# Minibinder design against a bacterial putative nucleotidyltransferase

The target was a putative nucleotidyltransferase from bacteria, possibly one domain of a larger protein. Its binding site spanned helices, strands and loops, with many acidic side chains among hydrophobic and basic ones.

Target sequence: MFGLKPAHIDAINQCFAHYPAIERVVVYGSRAKGNYRPGSDIDLTIVDNGLSFGELMRLENELDDLLLPYKIDLSLKRQISNPDLLAHIERVGQLFYDQEKWLDKASKN

Starting binder, 65 residues: NRRRRRRRILLAFFGFLRRLRKQQAFNPDEDGEPSPAESLALIASMNEAERAAFRQHMSEAIKVA

A model of the two together, with the target as the first chain:
């Protein structure tokens, strides 16, 4: 999925799960388009319900602490105003994390 | 730990610059960190709203570092 190991995707999504305000996270860029290189960034944008700036900063620290071999470029979708970037996300964006699906998975284990 | 705190502050700083670059001139083929010259140009380019956002971003990053 997106050229990422499943265990790495799970570790990233576990970090998102710590923050109930995060409803969905969308991947865009080369990993969504399929033209990524092994060293390509992971371009993620958060669809949230009131995530605080302090929470975002803690989340970025938690993701860095995972020590994954990827650079994660994280943004809040509600703060994106560039129309070309918004169009790109709409055109190529794919669901990376969905809180409801994650919680359903955890409840069945 | 002073080294871990410094790392977190630097990550926040370069994270802001990457996002600023995308907001000002999105390039779908662009990857990686801004160069030193590009970083200086981004900093110089910030308008009043962007500077306020930068100050808030760094203030919060320092609090949680």
């Amino acid at each position: 999925m997106f050229g990422l190991k499943p265990a790495h995707i799970d570790a990233i999504n576990q970090c998102f799960a710590h923050y109930p305000a995060i409803e969905r996270v969308v991947v865009y860029g080369s990993r969504a388009k399929g033209n990524y290189r092994p060293g390509s960034d992971i371009d993620l944008t958060i669809v949230d319900n009131g995530l605080s700036f302090g929470e975002l900063m803690r989340l970025e620290n938690e993701l860095d602490d995972l020590l994954l071999p990827y650079k994660i470029d994280l943004s809040l979708k509600r703060q994106i105003s560039n129309p070309d970037l918004l169009a790109h996300i709409e055109r190529v964006g794919q669901l990376f994390y969905d809180q409801e699906k994650w919680l359903d998975k955890a409840s069945k284990n | 730990n002073r080294r871990r705190r410094r790392r977190r502050i630097l990550l926040a700083f370069f994270g802001f610059l990457r996002r600023l670059r995308k907001q000002q001139a999105f390039n779908p083929d662009e990857d990686g960190e801004p160069s030193p010259a590009e970083s200086l140009a981004l900093i110089a380019s910030m308008n009043e709203a962007e500077r306020a956002a930068f100050r808030q971003h760094m203030s919060e990053a320092i609090k949680v570092a």

Initially, basic residues on binder helix 1 faced target Asp43, Glu60, Asp64, Asp65 and Asp73. The following loop reached target Asp41, Leu85 and His88, while helix 3 lay against target Phe53 and Met57.

All structures and changes in binding came from computation, not experiment. Each variant was made from and compared with the reference, the best design up to that point.

## The helices and the loop after helix 1

Arg7Tyr + His57Gln + Val64Met was predicted to bind more weakly than the start. On helix 1, Tyr7 offered target Asp64 a hydrogen bond and packing in place of a salt bridge, and binder Arg4 lost its bridge to target Asp65. On helix 3, residue 57 shifted from target Met57 to Phe53, while Met64 added contact with target Gly54. The lost charge pairing may have outweighed the new packing, although no substitution was isolated.

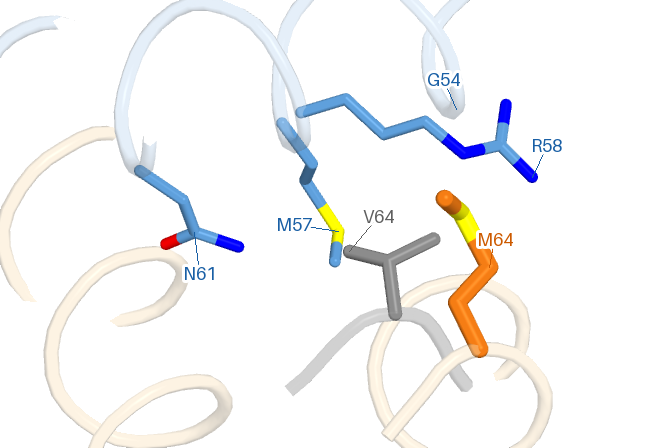
Val64Met beside target Gly54, Met57, Arg58 and Asn61, with the old side chain in gray, the new in orange and target residues in blue. Each close-up shows one of several predicted models, with close polar atoms joined by dashes; the description keeps to bonds found in a majority of the models.

Arg19Ala + Phe26Trp + Glu60Ser was far less likely to bind, by the model. In the reference, binder Arg19 paired with target Glu60, Phe26 rested on target Leu85 and His88, and the binder's own Glu60 touched target Phe53. The variant could not be placed reliably, leaving the cause open.

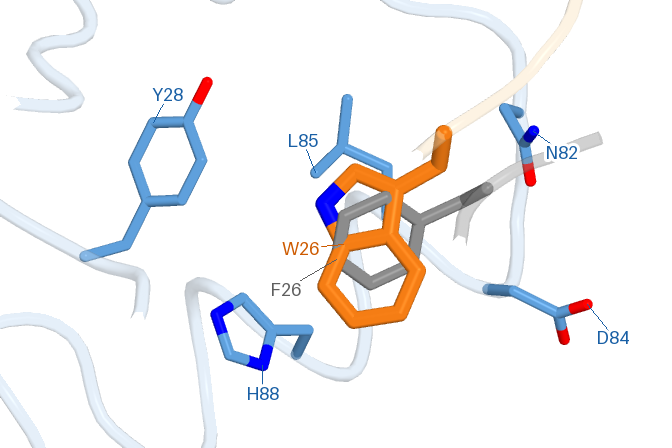
Phe26Trp near target Asp84, Leu85 and His88.

With Ala12Leu + Lys22Phe + Asp31Ser, predicted binding was much worse, and no dependable complex emerged. Binder Lys22 had hydrogen-bonded to target Tyr28 and bridged Asp43 and Asp73, which phenylalanine cannot do. That is a plausible cause, but the variant also enlarged residue 12 near target Met57 and removed the loop charge paired with target Arg37.

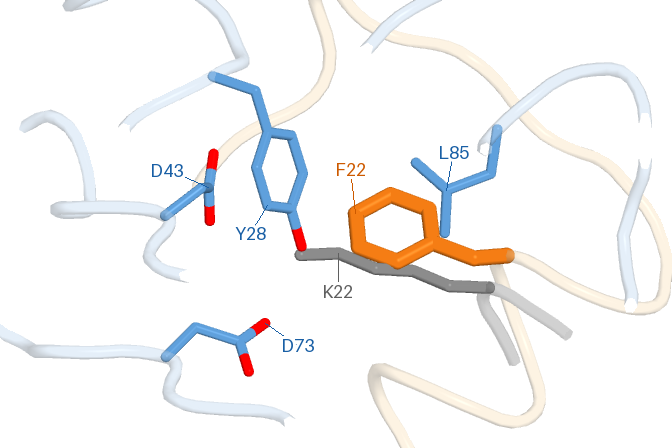
Lys22Phe among target Tyr28, Asp43, Asp73 and Leu85.

Leu11Tyr + Glu60Arg + Ala61Pro was predicted to bind far worse, with its position uncertain. The original residues had rested against target Asp64, Phe53 and Met57, respectively. Proline lacks the backbone hydrogen that a helix needs and may have distorted helix 3, though the other substitutions could have contributed.

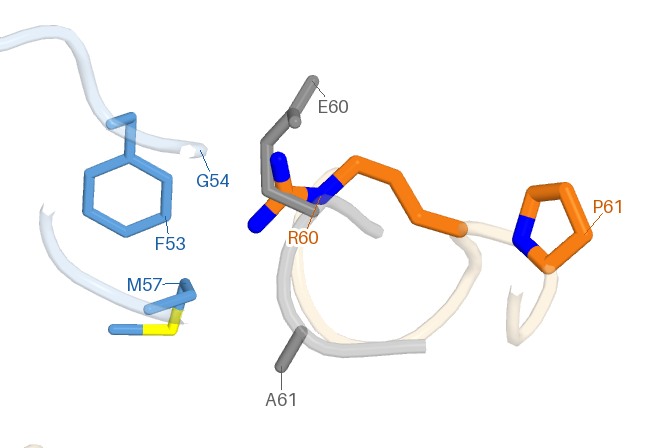
Glu60Arg + Ala61Pro, overlaid on the reference pose, near target Phe53, Gly54 and Met57.

Ala12Glu alone made binding much less likely, by the model, which settled on no clear arrangement. The helix 1 alanine had only grazed target Met57. Glutamate may have been too large for that space, or repelled by nearby target Glu60.

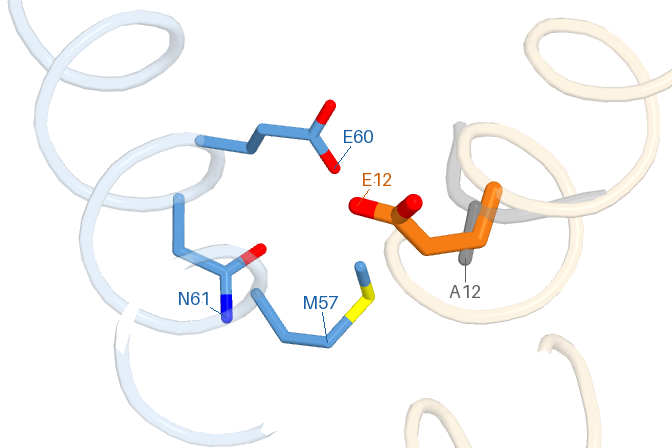
Ala12Glu near target Met57, Glu60 and Asn61.

Gly32Glu left the modelled interaction about the same, and the start remained the reference. This loop position lost its backbone hydrogen bond to target Asp41, and binder Asp31 stopped packing there. Binder Glu33 gained contact with target Lys71, perhaps compensating.

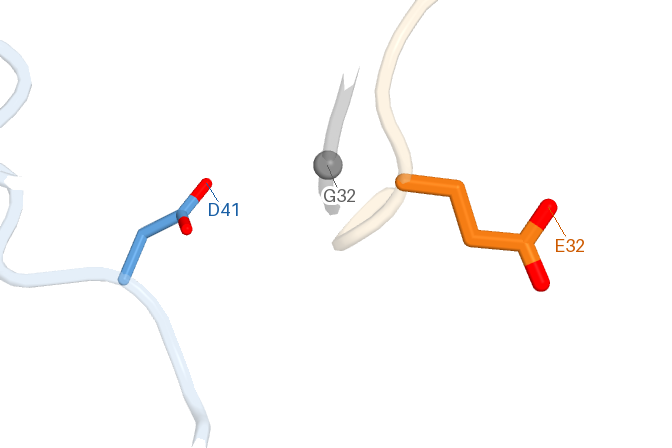
Gly32Glu beside target Asp41.

## The face opposite target Met57 and Glu60

Gly15Arg was predicted to bind more tightly and became the reference. Glycine had made no lasting contact, whereas arginine lay against target Glu60 and formed a salt bridge with it. Binder Glu60 also gained contact with target Gly54 and Met57, although Gln23 lost hydrogen bonds to the target backbone. The added charge pair probably helped, and replacing flexible glycine may have steadied helix 1.

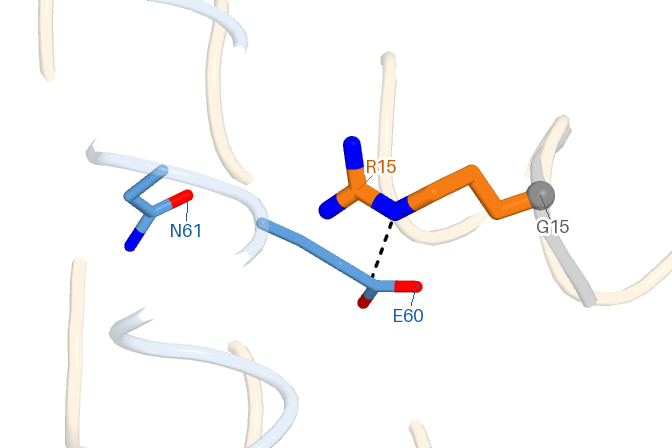
Gly15Arg beside target Glu60 and Asn61.

Leu11Phe + Arg19Leu + His57Ile weakened the modelled interaction. Phe11 only brushed target Asp64, where leucine had packed, and Leu19 gave up the salt bridge to target Glu60. Ile57 still met target Met57. These hydrophobic replacements apparently offered little in return for what they removed.

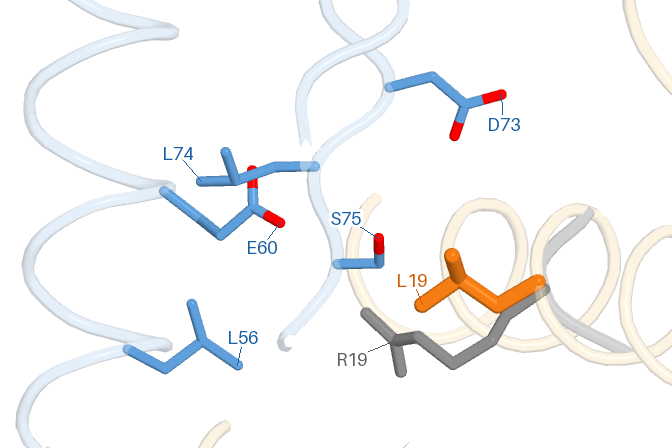
Arg19Leu near target Glu60, Leu74 and Ser75.

Ala53Lys made no appreciable difference to predicted binding and was not kept. Neither side chain at this helix 3 position held a contact with the target, so the added charge presumably had no partner.

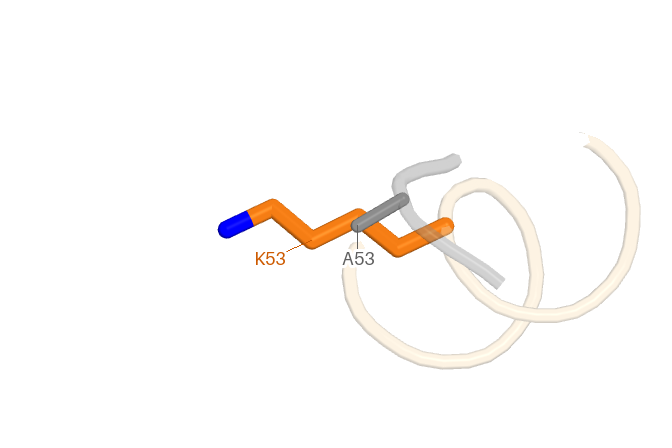
Ala53Lys, with no target residue close enough to be drawn.

Asp29Thr + His57Asn + Glu60Phe was predicted to bind much more weakly. Loop residue Asp29 had paired with target Lys33, while binder His57 and Glu60 together covered target Phe53, Gly54 and Met57. Without a trustworthy structure of the variant complex, the effects in the loop and helix could not be separated.

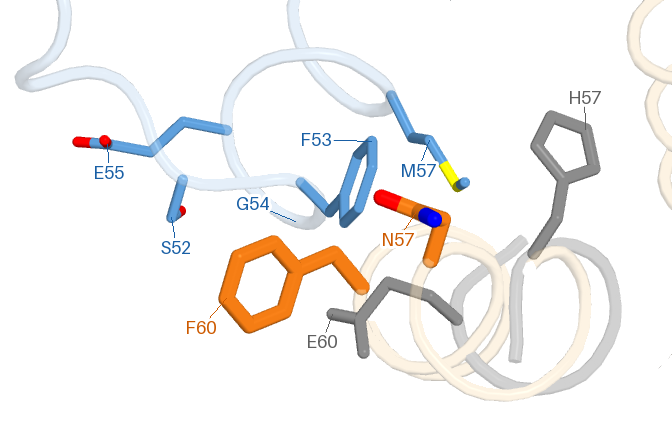
His57Asn + Glu60Phe, overlaid on the reference pose, near target Phe53, Gly54 and Met57.

## The end of helix 1, the adjoining loop and helix 3

Ala25Ile was predicted to bind about as well as the reference and was set aside. Both loop side chains only skimmed target Asn82, so the extra bulk seemed to find nothing to cover.

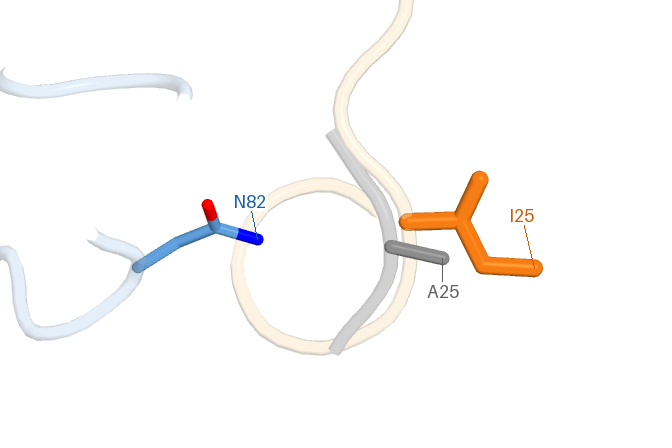
Ala25Ile beside target Asn82.

With Gln23Phe, modelled binding was essentially unchanged, and glutamine stayed. At the end of helix 1, the ring exchanged a hydrogen bond to target Ser81 for packing against Ile80 and Leu85, while the backbone bond to target Asn82 persisted. Elsewhere, binder Lys22 and Gln56 gained packing, but Arg18 lost its bridge to target Asp73. The gains and losses appeared to cancel.

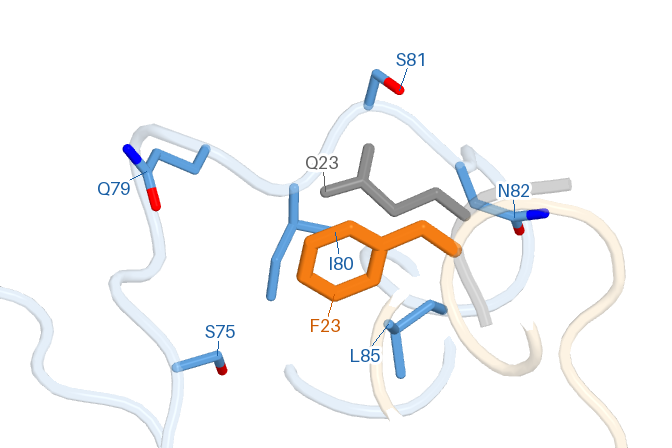
Gln23Phe among target Ile80, Ser81, Asn82 and Leu85.

Ala61Ile was predicted to bind worse. Both residues contacted target Met57, but neighbouring binder Glu60 lost its packing against target Gly54 and Met57. The larger, branched side chain may have kept helix 3 from seating closely.

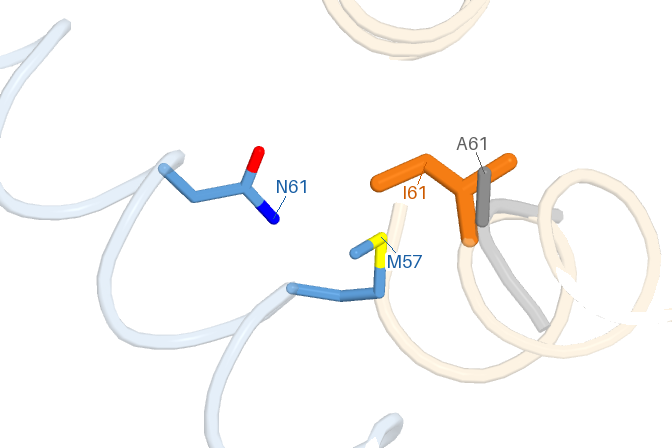
Ala61Ile beside target Met57 and Asn61.

Gln23Asn + Ala25Glu + Val64Ala strengthened the modelled interaction, and all three were carried forward. The shorter Asn23 kept the bonds to target Ser81 and Asn82 and added hydrogen bonds to the backbone of target Gln79 and Ser81. Glu25 remained peripheral, and Ala64 retained target Met57 but lost Arg58. Binder Gln56 gained contact with target Phe53 as binder Glu60 lost some packing. A better polar fit at residue 23 is plausible but was not tested alone.

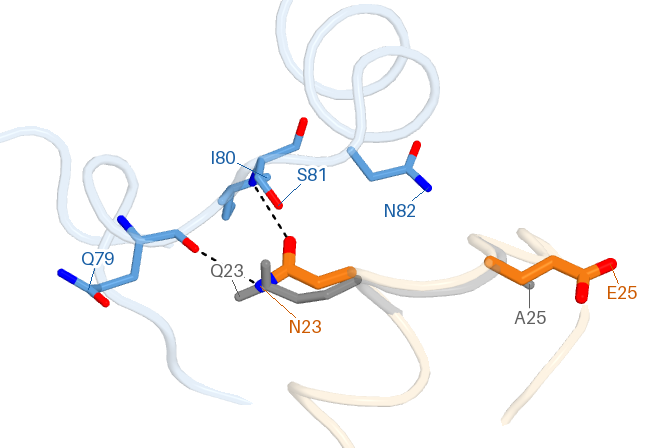
Gln23Asn + Ala25Glu beside target Gln79, Ile80, Ser81 and Asn82.

Arg19Ile + Asn23Leu + Ala61Met was far less likely to bind, by the model, and had no well-defined placement. It removed the charge paired with target Glu60 and the amide bonded to target Gln79 and Ser81, while adding bulk against target Met57. Any of these could have mattered.

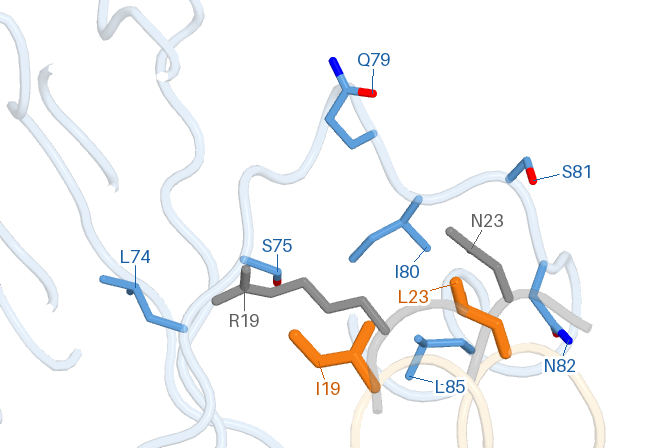
Arg19Ile + Asn23Leu near target Leu74, Ser75, Gln79 and Ser81.

Arg15Gly + Asn23Gln + Gln24Arg was predicted to bind more weakly. Gly15 lost the packing and salt bridge with target Glu60. Gln23 reproduced asparagine's hydrogen bonds here, and residue 24 stayed at the fringe of target Asn82. Losing Arg15 was the likeliest cause, given its earlier effect alone.

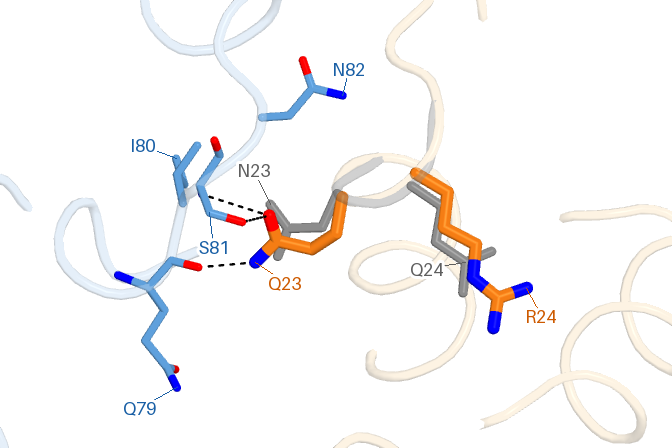
Asn23Gln + Gln24Arg beside target Gln79, Ile80, Ser81 and Asn82.

With Lys22Gln + Asn23Met + Ala64Tyr, the modelled interaction became much weaker. Gln22 still touched target Leu85 but lost lysine's links to Tyr28, Asp43 and Asp73. Met23 traded side-chain hydrogen bonds for contact with target Ile80, and Tyr64 spread over target Gly54, Met57 and Arg58. The extra packing apparently could not replace the polar network.

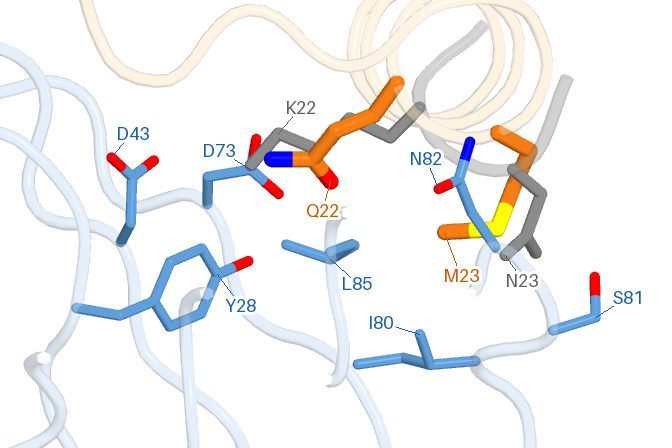
Lys22Gln + Asn23Met near target Tyr28, Asp43, Asp73 and Ile80.

Arg19Ala + Phe26Tyr + Pro28Glu was predicted to bind better and became the reference. Where proline had made no stable contact, Glu28 formed salt bridges with target Lys33 and Arg91 and hydrogen-bonded to His88. Tyr26 preserved the ring's packing against target Leu85 and His88 and added a hydrogen bond to the histidine. Ala19 lost arginine's links to target Glu60 and Leu74, perhaps affordably because binder Arg15 still paired with that glutamate. The loop substitutions probably supplied the gain, though neither was isolated.

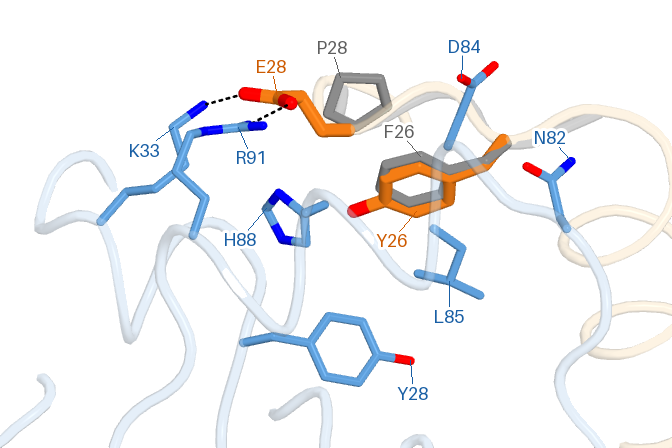
Phe26Tyr + Pro28Glu near target Lys33, Leu85, His88 and Arg91.

## The whole interface

The best design carried Gly15Arg + Arg19Ala + Gln23Asn + Ala25Glu + Phe26Tyr + Pro28Glu + Val64Ala and was predicted to bind far more tightly than the start, with a confidently modelled interface.

Its sequence: NRRRRRRRILLAFFRFLRALRKNQEYNEDEDGEPSPAESLALIASMNEAERAAFRQHMSEAIKAA

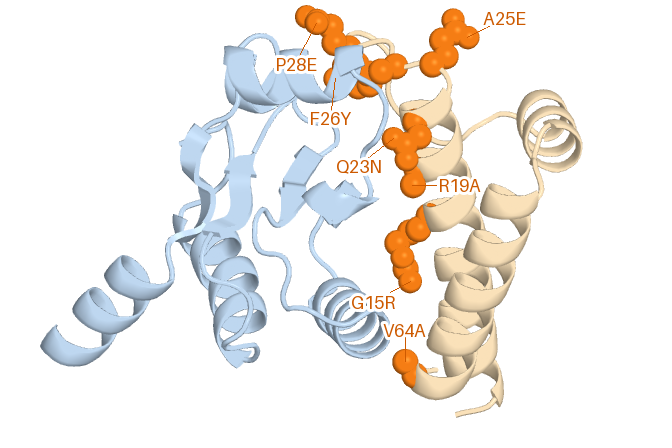
The final complex, with the target in pale blue, the binder in pale orange and side chains that differ from the start as orange spheres.

The predictions favored a basic helix 1 against the target's acidic surface. Binder Arg4, Arg7 and Arg8 met target Asp64 and Asp65, Arg15 met target Glu60, Arg18 met target Asp73, and Lys22 bridged target Asp43 and Asp73. Only Arg15 was shown to help on its own, and Arg19 was dispensable in the final setting.

Further along, they favored a hydrogen-bonding asparagine at binder position 23, although phenylalanine had matched glutamine there. The preferred loop placed an aromatic ring at 26 against target Leu85 and His88, and acidic residues at 28 and 29 toward the target's Lys33 and Arg91 patch. On helix 3, Gln56, His57, Glu60 and a small residue at 64 covered target Phe53 and Met57.

The predictions argued directly against glutamate at binder position 12 and isoleucine at 61, where alanine did better. Less directly, through combined substitutions, they discouraged removing the charge of Lys22, putting proline in helix 3, or exchanging several polar contacts for hydrophobic bulk.